Q: The target is a DUF4878 domain-containing protein from Chitinophaga.

Target sequence: MKYLILFCFTLLVTNCDAQTSPVNVVKEYLSAIDSFDYVKAKKLLILNDNNLKSLQNIKKASDSMTPSKRAKYLSNKKVYHFKEEKVSAETAKIIATNNQGDFTVAIVFNLKKVGNKWLINDYTSDI

Starting nanobody, numbered sequentially along the chain: QVQLVETGGGSVQAGDSLTLSCAASERTSDLEIMGWYRQVPGKEREPVAALNVRNGSTNYADSVEGRFTISRDNAKNTMYLRMSSLKPEDTAVYYCAADNNGIFLGFMQYWGQGTQVTVSS

Predicted structure:
Amino acid sequence: MKYLILFCFTLLVTNCDAQTSPVNVVKEYLSAIDSFDYVKAKKLLILNDNNLKSLQNIKKASDSMTPSKRAKYLSNKKVYHFKEEKVSAETAKIIATNNQGDFTVAIVFNLKKVGNKWLINDYTSDI
Amino acid sequence: QVQLVETGGGSVQAGDSLTLSCAASERTSDLEIMGWYRQVPGKEREPVAALNVRNGSTNYADSVEGRFTISRDNAKNTMYLRMSSLKPEDTAVYYCAADNNGIFLGFMQYWGQGTQVTVSS
Repeated sequence: MKYLILFCFTLLVTNCDAQTSPVNVVKEYLSAIDSFDYVKAKKLLILNDNNLKSLQNIKKASDSMTPSKRAKYLSNKKVYHFKEEKVSAETAKIIATNNQGDFTVAIVFNLKKVGNKWLINDYTSDI
Repeated sequence: QVQLVETGGGSVQAGDSLTLSCAASERTSDLEIMGWYRQVPGKEREPVAALNVRNGSTNYADSVEGRFTISRDNAKNTMYLRMSSLKPEDTAVYYCAADNNGIFLGFMQYWGQGTQVTVSS
């Protein structure tokens, strides 16, 4: 019994797959975007036309940065606060806010469960 | 390739009002977010106001809330910043910015060249 309980707890701890939790998918997506990891970011999206267009626009903006601007961006880590607005068995709405300094932006993420994985279906700024 | 051009900057006295304009070279209806930023020499550029193009919602930095108003005129492809009750600490170069995806205000895709606002006591 103790070995089985430890195994299950260890499996849950070591299996920190972000895609089993909708809020973790959003956290990982924003972290990937903030670190210019668009390969990882793409894996967290439902590959529809709007998501692909948005990711291309983000990548285009980051590609236009000078090396010094990119380095400064990486050193200024954003802090997000997350609210699970609605979570069901198959869909989720997560609100991420960046509240550093005088200015905050809310980003509303809608996710769908595809198989055993949560993926971002769409997102927009709720300013 | 959206080009943004700020106008309306200048020197004013504390308590005065000033309106900045940002003309876009292409339709602003194809954008998701538009906003105003400001920079004091030697400091980082900071967001001042933002507007969601799709639903018209706005947000303001705490330091300007109640004094500044962001708006736009779709027919003219122009965004505005109405600044009232100006303070010496509002002195900065003001930039307009725009983006197609709307989630990274510190990561806006298009930027103007800036316009100086100077507020004397």

A: All structures and binding changes here are computed predictions, not laboratory measurements.

Q: The first mutant is Phe104→Val, in the binder's CDR3. The starting design has no reliable pose, so the phenylalanine's contacts are unknown. Does this do anything to predicted binding?

A: Yes, it strengthens it. Val104 rests against the target's Ile33, Ile58 and Tyr123, and its backbone hydrogen-bonds to Lys78. An aliphatic side chain may fit this hydrophobic patch more easily than a rigid ring. This mutant becomes the incumbent, the best design so far.

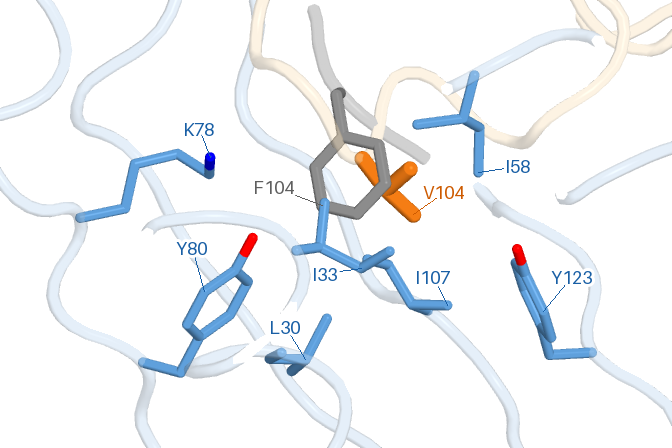
Phe104→Val, with the old side chain gray, the new one orange, and target residues including Ile33, Ile58 and Tyr123 blue. These views use one predicted model apiece and draw its polar contacts as dashes; the description keeps to bonds found in a majority of the models.

Q: Next come Glu32→Lys in CDR1, with Gly102→Asn and Leu105→Val in CDR3. On the target, Glu32 grazes Tyr123 through Ser125, Gly102's backbone bonds to Ser125, and Leu105 contacts Ile58 and makes a backbone bond to Tyr73. Is the target predicted to be bound less tightly?

A: Yes, far less tightly. No dependable pose remains, and this mutant alone cannot show which substitution is responsible.

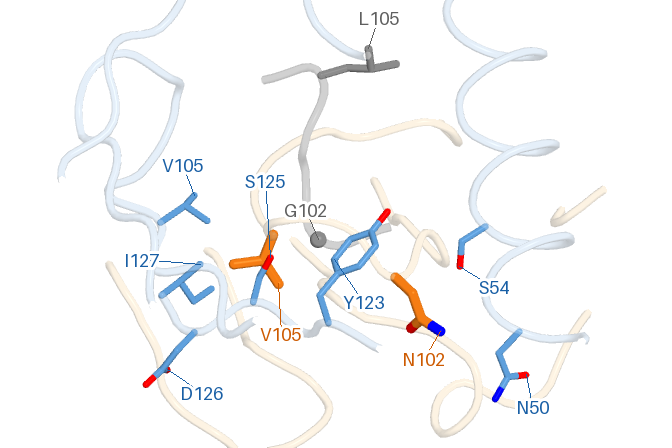
Gly102→Asn and Leu105→Val laid onto the earlier pose, near target Val105, Tyr123 and Ser125.

Q: Asn100 in CDR3 only brushes the target's Asn57. Does Asn100→Glu leave modelled binding better or worse than the incumbent's?

A: Better. Glu100 lies against that asparagine and forms a salt bridge with target Lys60, a charge pairing that probably explains the gain. Elsewhere, binder Asn55 gains a bond to the backbone of target Ser125. Glu100 is kept.

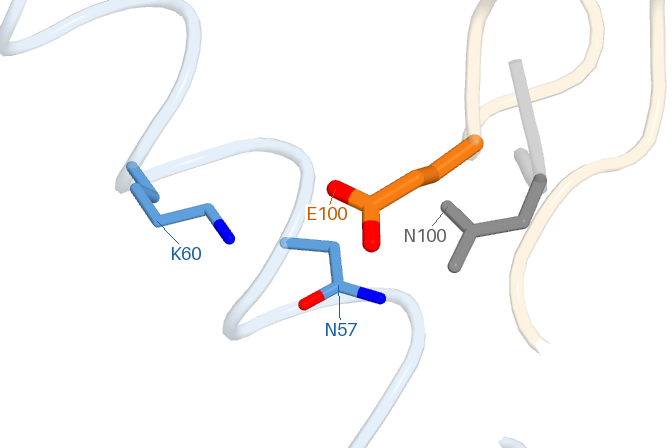
Asn100→Glu beside target Asn57 and Lys60.

Q: Its neighbour Asn101 sits against the target's Asn57 and Ile58 and hydrogen-bonds to their backbones. Is Asn101→Thr a predicted upgrade or downgrade?

A: Neither; it is a sideways move. Thr101 keeps only the contact with Ile58, suggesting that those hydrogen bonds contribute little overall. The incumbent stays.

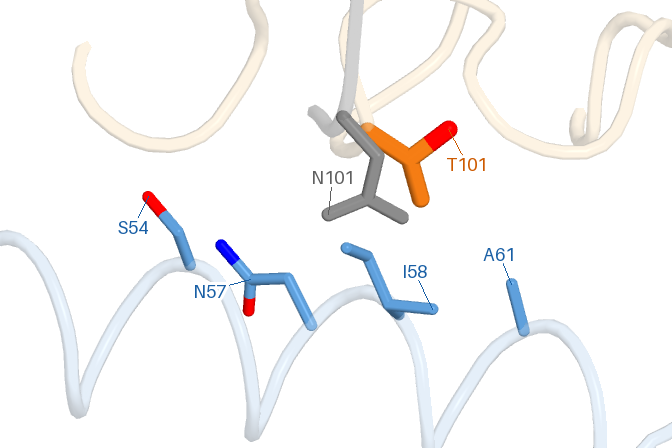
Asn101→Thr near target Asn57, Ile58 and Ala61.

Q: Binder Leu105 now touches the target's Ile58, Ala61, Ser62 and Tyr73, with a backbone bond to the tyrosine. How does Leu105→Val alone alter modelled recognition?

A: Recognition worsens sharply, and again no reliable pose emerges. Valine is shorter and branches next to the backbone, so it may lack the reach or distort the loop. This substitution could by itself account for the earlier triple mutant's result.

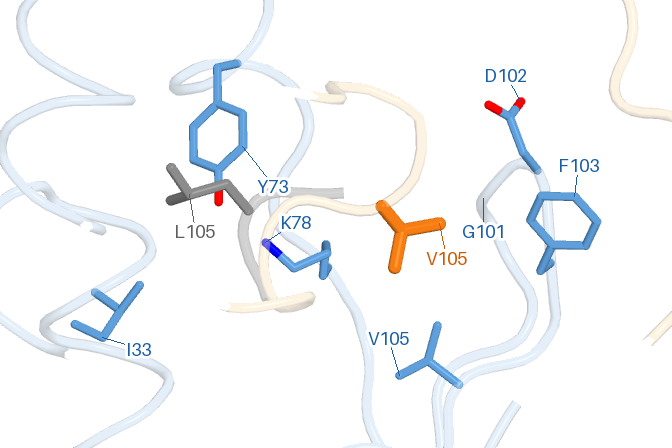
Leu105→Val laid onto the earlier pose, near target Ile33, Tyr73 and Lys78.

Q: Leu51 in CDR2 has only glancing contact with the target's last residue, Ile127. What is Leu51→Arg expected to do to binding?

A: Likely enhance it. Arg51 touches Ile127 just as lightly, so the contacts do not explain the gain. It joins the incumbent.

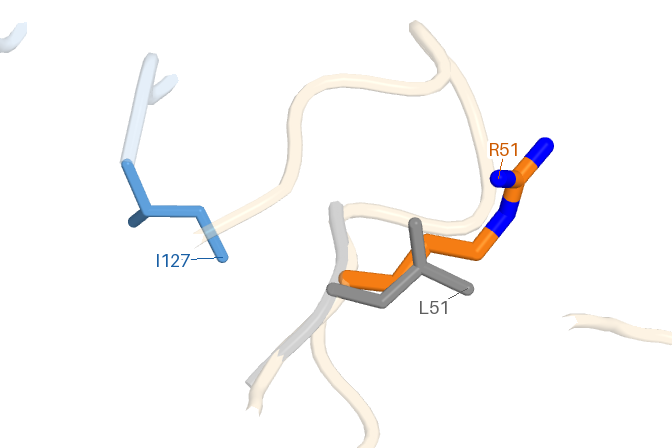
Leu51→Arg near target Ile127.

Q: Now Asn101→Thr is paired with Leu105→Met. Asn101 still bonds to target Asn57 and Ile58, while Leu105 contacts Ile58, Ala61 and Tyr73. Does the pair affect predicted binding at all?

A: Yes, it strengthens it. Thr101 rests on target Ile58, and Met105 lies across Ile58, Ser62 and Tyr73, preserving the backbone bond. Binder Phe107 also reaches that tyrosine. Methionine's long, flexible chain may suit the site, but it is not tested alone. Both substitutions carry forward.

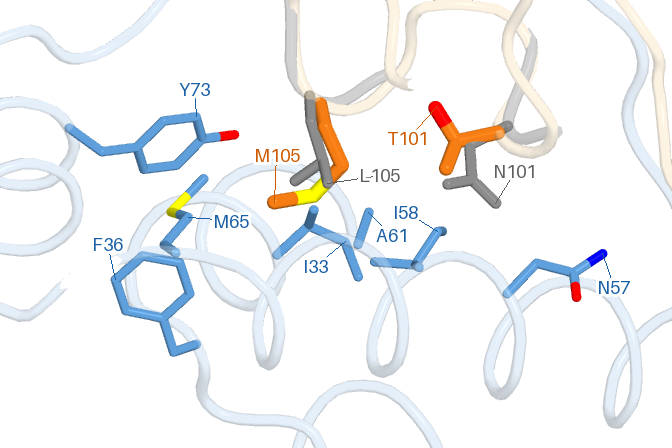
Asn101→Thr and Leu105→Met among target Asn57, Ile58 and Tyr73.

Q: Ser57 in CDR2 sits against target Asp126 and hydrogen-bonds to the backbone of Ile127. Is modelled binding looser after Ser57→Asn?

A: Yes, much looser. The new asparagine bonds to Asp126 but gives up the Ile127 bond, and binder Asn55 loses its bonds to target Thr124 and Ser125. The larger side chain probably displaces CDR2 from the end of the target's strand.

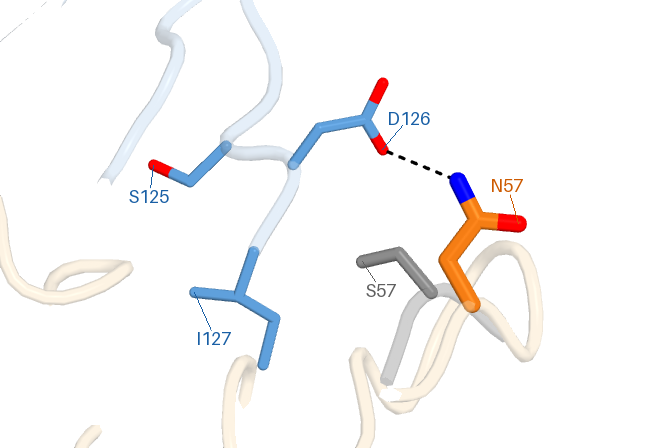
Ser57→Asn beside target Ser125, Asp126 and Ile127.

Q: Gly106 in CDR3 hardly meets the target's Lys78. Tell me whether Gly106→Gln is predicted to bind better or worse than the incumbent.

A: Far worse. Gln106 contacts Lys78 and bonds to target Gln100, but the pose shifts. Framework Tyr37 loses target Asp102 and Phe103, and binder Asp62 comes near the like-charged Asp102. The loop may need glycine's small size or backbone freedom.

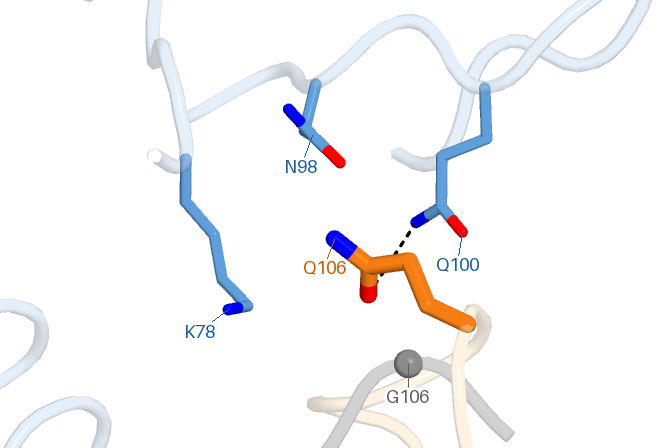
Gly106→Gln near target Lys78, Asn98 and Gln100.

Q: Take Ser57→Leu with Met105→Tyr. The serine holds target Asp126 and Ile127, and the methionine covers Ile58, Ser62 and Tyr73. Is this an upgrade or a downgrade in the model?

A: A large downgrade. Tyr105 reaches further, adding target Ile33, Phe36, Tyr38 and Met65, but loses the backbone bond to Tyr73. Leu57 merely skims Ile127, and binder Asn55 again loses Thr124 and Ser125. That echo of Ser57→Asn casts suspicion on the leucine, though the effects cannot be separated.

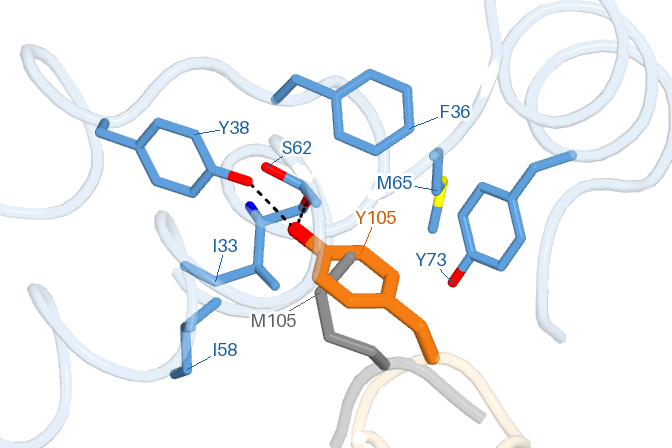
Met105→Tyr among target Ile33, Phe36, Tyr38, Met65 and Tyr73.

Q: Consider Asp99→Ser, Val104→Leu and Met105→Leu, all in CDR3. Asp99 has no lasting target contact, Val104 touches Ile58 and makes a backbone bond to Lys78, and Met105 is as before. How does predicted recognition change?

A: Recognition improves. Ser99 also makes no lasting contact. Leu104 takes over the target's Ile58, Ala61, Ser62 and Tyr73, while Leu105 moves to Tyr80, Asn98 and Val105, keeping the backbone bond to Tyr73. Binder Ile103 gains target Tyr29 and Leu30. The loop seems to fill the hydrophobic surface better, although no single substitution can take the credit. All three are kept.

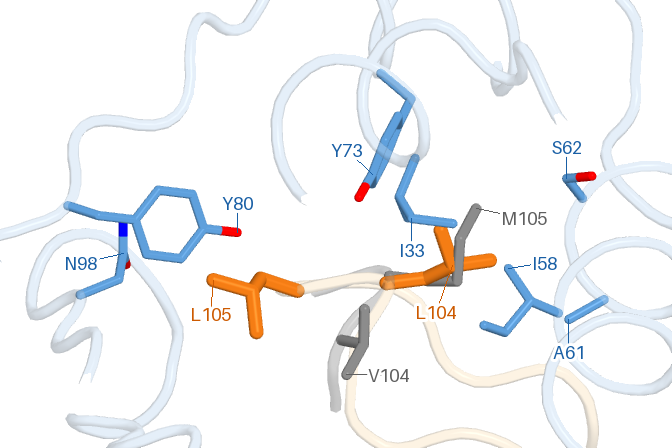
Val104→Leu and Met105→Leu among target Ile58, Ala61, Tyr73, Tyr80 and Asn98.

Q: Asp30 in CDR1 forms a salt bridge with target Lys53. What is Asp30→Asn expected to do to binding?

A: Likely nothing. Asn30 only grazes target Lys53 and Asn57, so the bridge appears dispensable, perhaps because water competes for both charges. The incumbent retains Asp30.

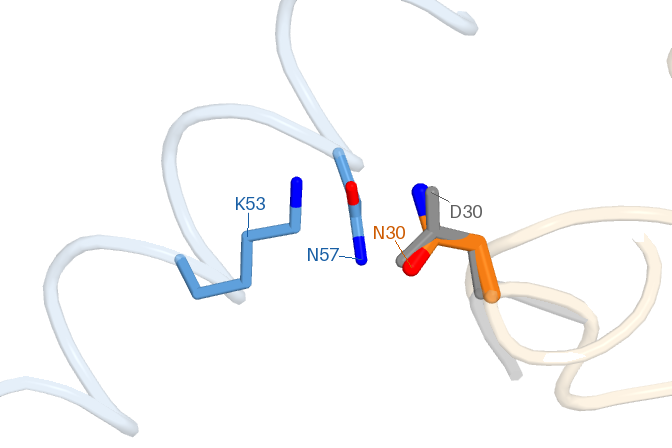
Asp30→Asn near target Lys53 and Asn57.

Q: Next are Ser57→Asp and Phe107→Asp. Ser57 holds target Asp126 and Ile127, and Phe107 in CDR3 lies on Ala61 and Met65. Do they change predicted binding?

A: Yes, they weaken it greatly. Asp107 touches target Met65 and gains a salt bridge with Lys69, but Asp57 sits near the negative Asp126, and binder Asn55 loses Thr124 and Ser125. Repulsion is a plausible cause, though removing the aromatic ring may also cost something.

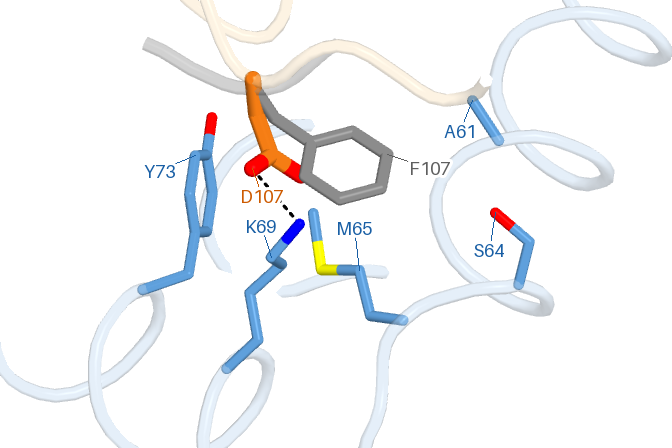
Phe107→Asp near target Ala61, Met65 and Lys69.

Q: Binder Thr101 rests on target Ile58. Does the model have the target held less tightly after Thr101→Ile?

A: Yes, less tightly. Ile101 adds contact with target Asn57, but binder Asp30 loses its salt bridge and Asn55 its bonds to target Thr124 and Ser125. Since asparagine and threonine both serve here, a bulky nonpolar group may nudge the binder out of place.

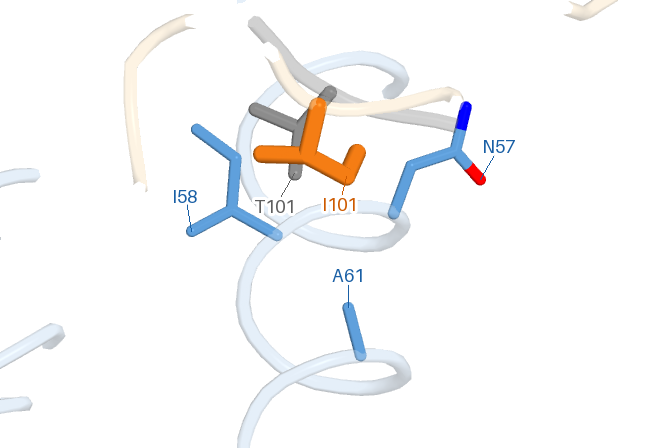
Thr101→Ile beside target Asn57, Ile58 and Ala61.

Q: Binder Phe107 still lies on target Ala61 and Met65. Is predicted binding better or worse with Phe107→Trp?

A: Neither; it looks about equal. Trp107 keeps both contacts, reaches target Lys69, and hydrogen-bonds to Ser64 and the Ala61 backbone. The site seems to have room for a larger ring without rewarding it. Phe107 stays.

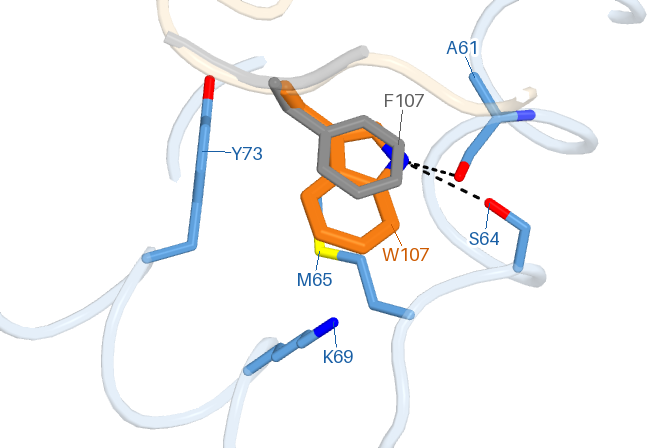
Phe107→Trp near target Ala61, Ser64, Met65 and Lys69.

Q: Ser57→Asn returns on the present incumbent, whose serine still contacts target Asp126 and Ile127. Is it a predicted upgrade or downgrade here?

A: A downgrade, though smaller than before. The asparagine again bonds to Asp126, while binder Asn55 loses Thr124 and Ser125, and Gly102 loses Ser125 too. The repeated pattern suggests that serine's compact fit supports neighbouring bonds.

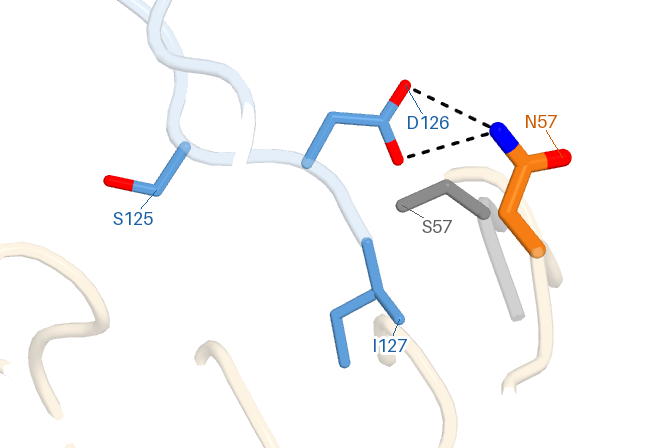
Ser57→Asn in the later design, beside target Ser125, Asp126 and Ile127.

Q: How do Asn55→Tyr and Thr58→Trp in CDR2, with Glu100→Leu in CDR3, alter modelled recognition? On the target, Asn55 bonds to Thr124, Ser125 and Asp126, Thr58 brushes Ile127, and Glu100 contacts Asn57 and pairs with Lys60.

A: Recognition worsens. Tyr55 leans on Thr124 and Asp126 without hydrogen bonds, Trp58 finds no steady partner, and Leu100 keeps its neighbours but cannot form the salt bridge. Binder Ser57 also loses its hold. Trading polar bonds for bulk probably hurts, but the blame cannot be apportioned.

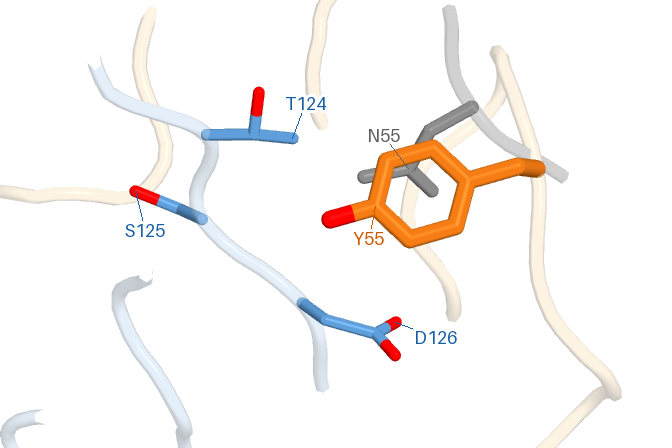
Asn55→Tyr beside target Thr124, Ser125 and Asp126.

Q: Which design is best overall?

A: The incumbent established by Asp99→Ser, Val104→Leu and Met105→Leu. It has a confident modelled interface and is predicted to bind far better than the start. Its net substitutions are Leu51→Arg, Asp99→Ser, Asn100→Glu, Asn101→Thr and Phe104→Leu.

Final sequence: QVQLVETGGGSVQAGDSLTLSCAASERTSDLEIMGWYRQVPGKEREPVAARNVRNGSTNYADSVEGRFTISRDNAKNTMYLRMSSLKPEDTAVYYCAASETGILLGFMQYWGQGTQVTVSS

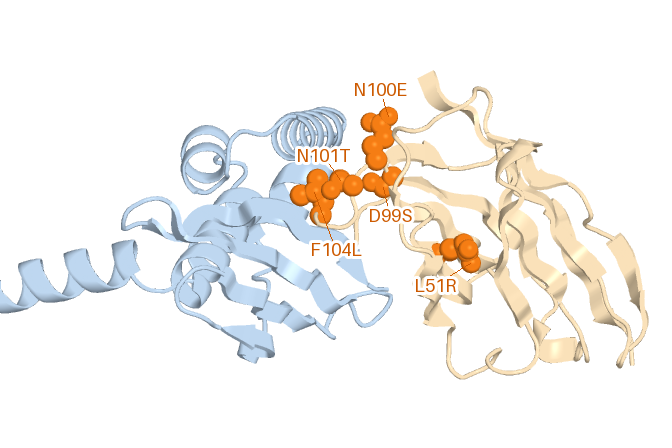
The final complex, with the target pale blue, the binder pale orange, and side chains that differ from the start as orange spheres.

Q: What does this target want from a binder?

A: The predictions favor an aliphatic CDR3 tip. Binder Ile103 meets target Tyr29, Leu30, Ile58, Ile107 and Tyr123; Leu104 covers Ile58, Ala61, Ser62 and Tyr73; and Leu105 reaches Tyr80, Asn98 and Val105. Position 105 accepts leucine or methionine, with its backbone bonded to target Tyr73. Nearby, the model prefers glutamate at 100 facing target Lys60, a modest polar residue at 101 and glycine at 106, and accepts phenylalanine or tryptophan at 107.

The target's terminal stretch, Thr124 to Ile127, appears to need compact hydrogen-bonding partners: binder Asn52, Asn55, Ser57 and the Gly102 backbone. Framework Tyr37 and Pro47 support the interface at the target's Asp102 and Phe103 loop. Arg51 is favored for reasons the contacts leave unclear.

The predictions argue against valine at binder position 105, glutamine at 106, isoleucine at 101 and replacing Ser57, since every mutant that does so fares worse. Extra local contacts count for little in the model when they come at the expense of the hydrogen bonds along the target's terminal strand.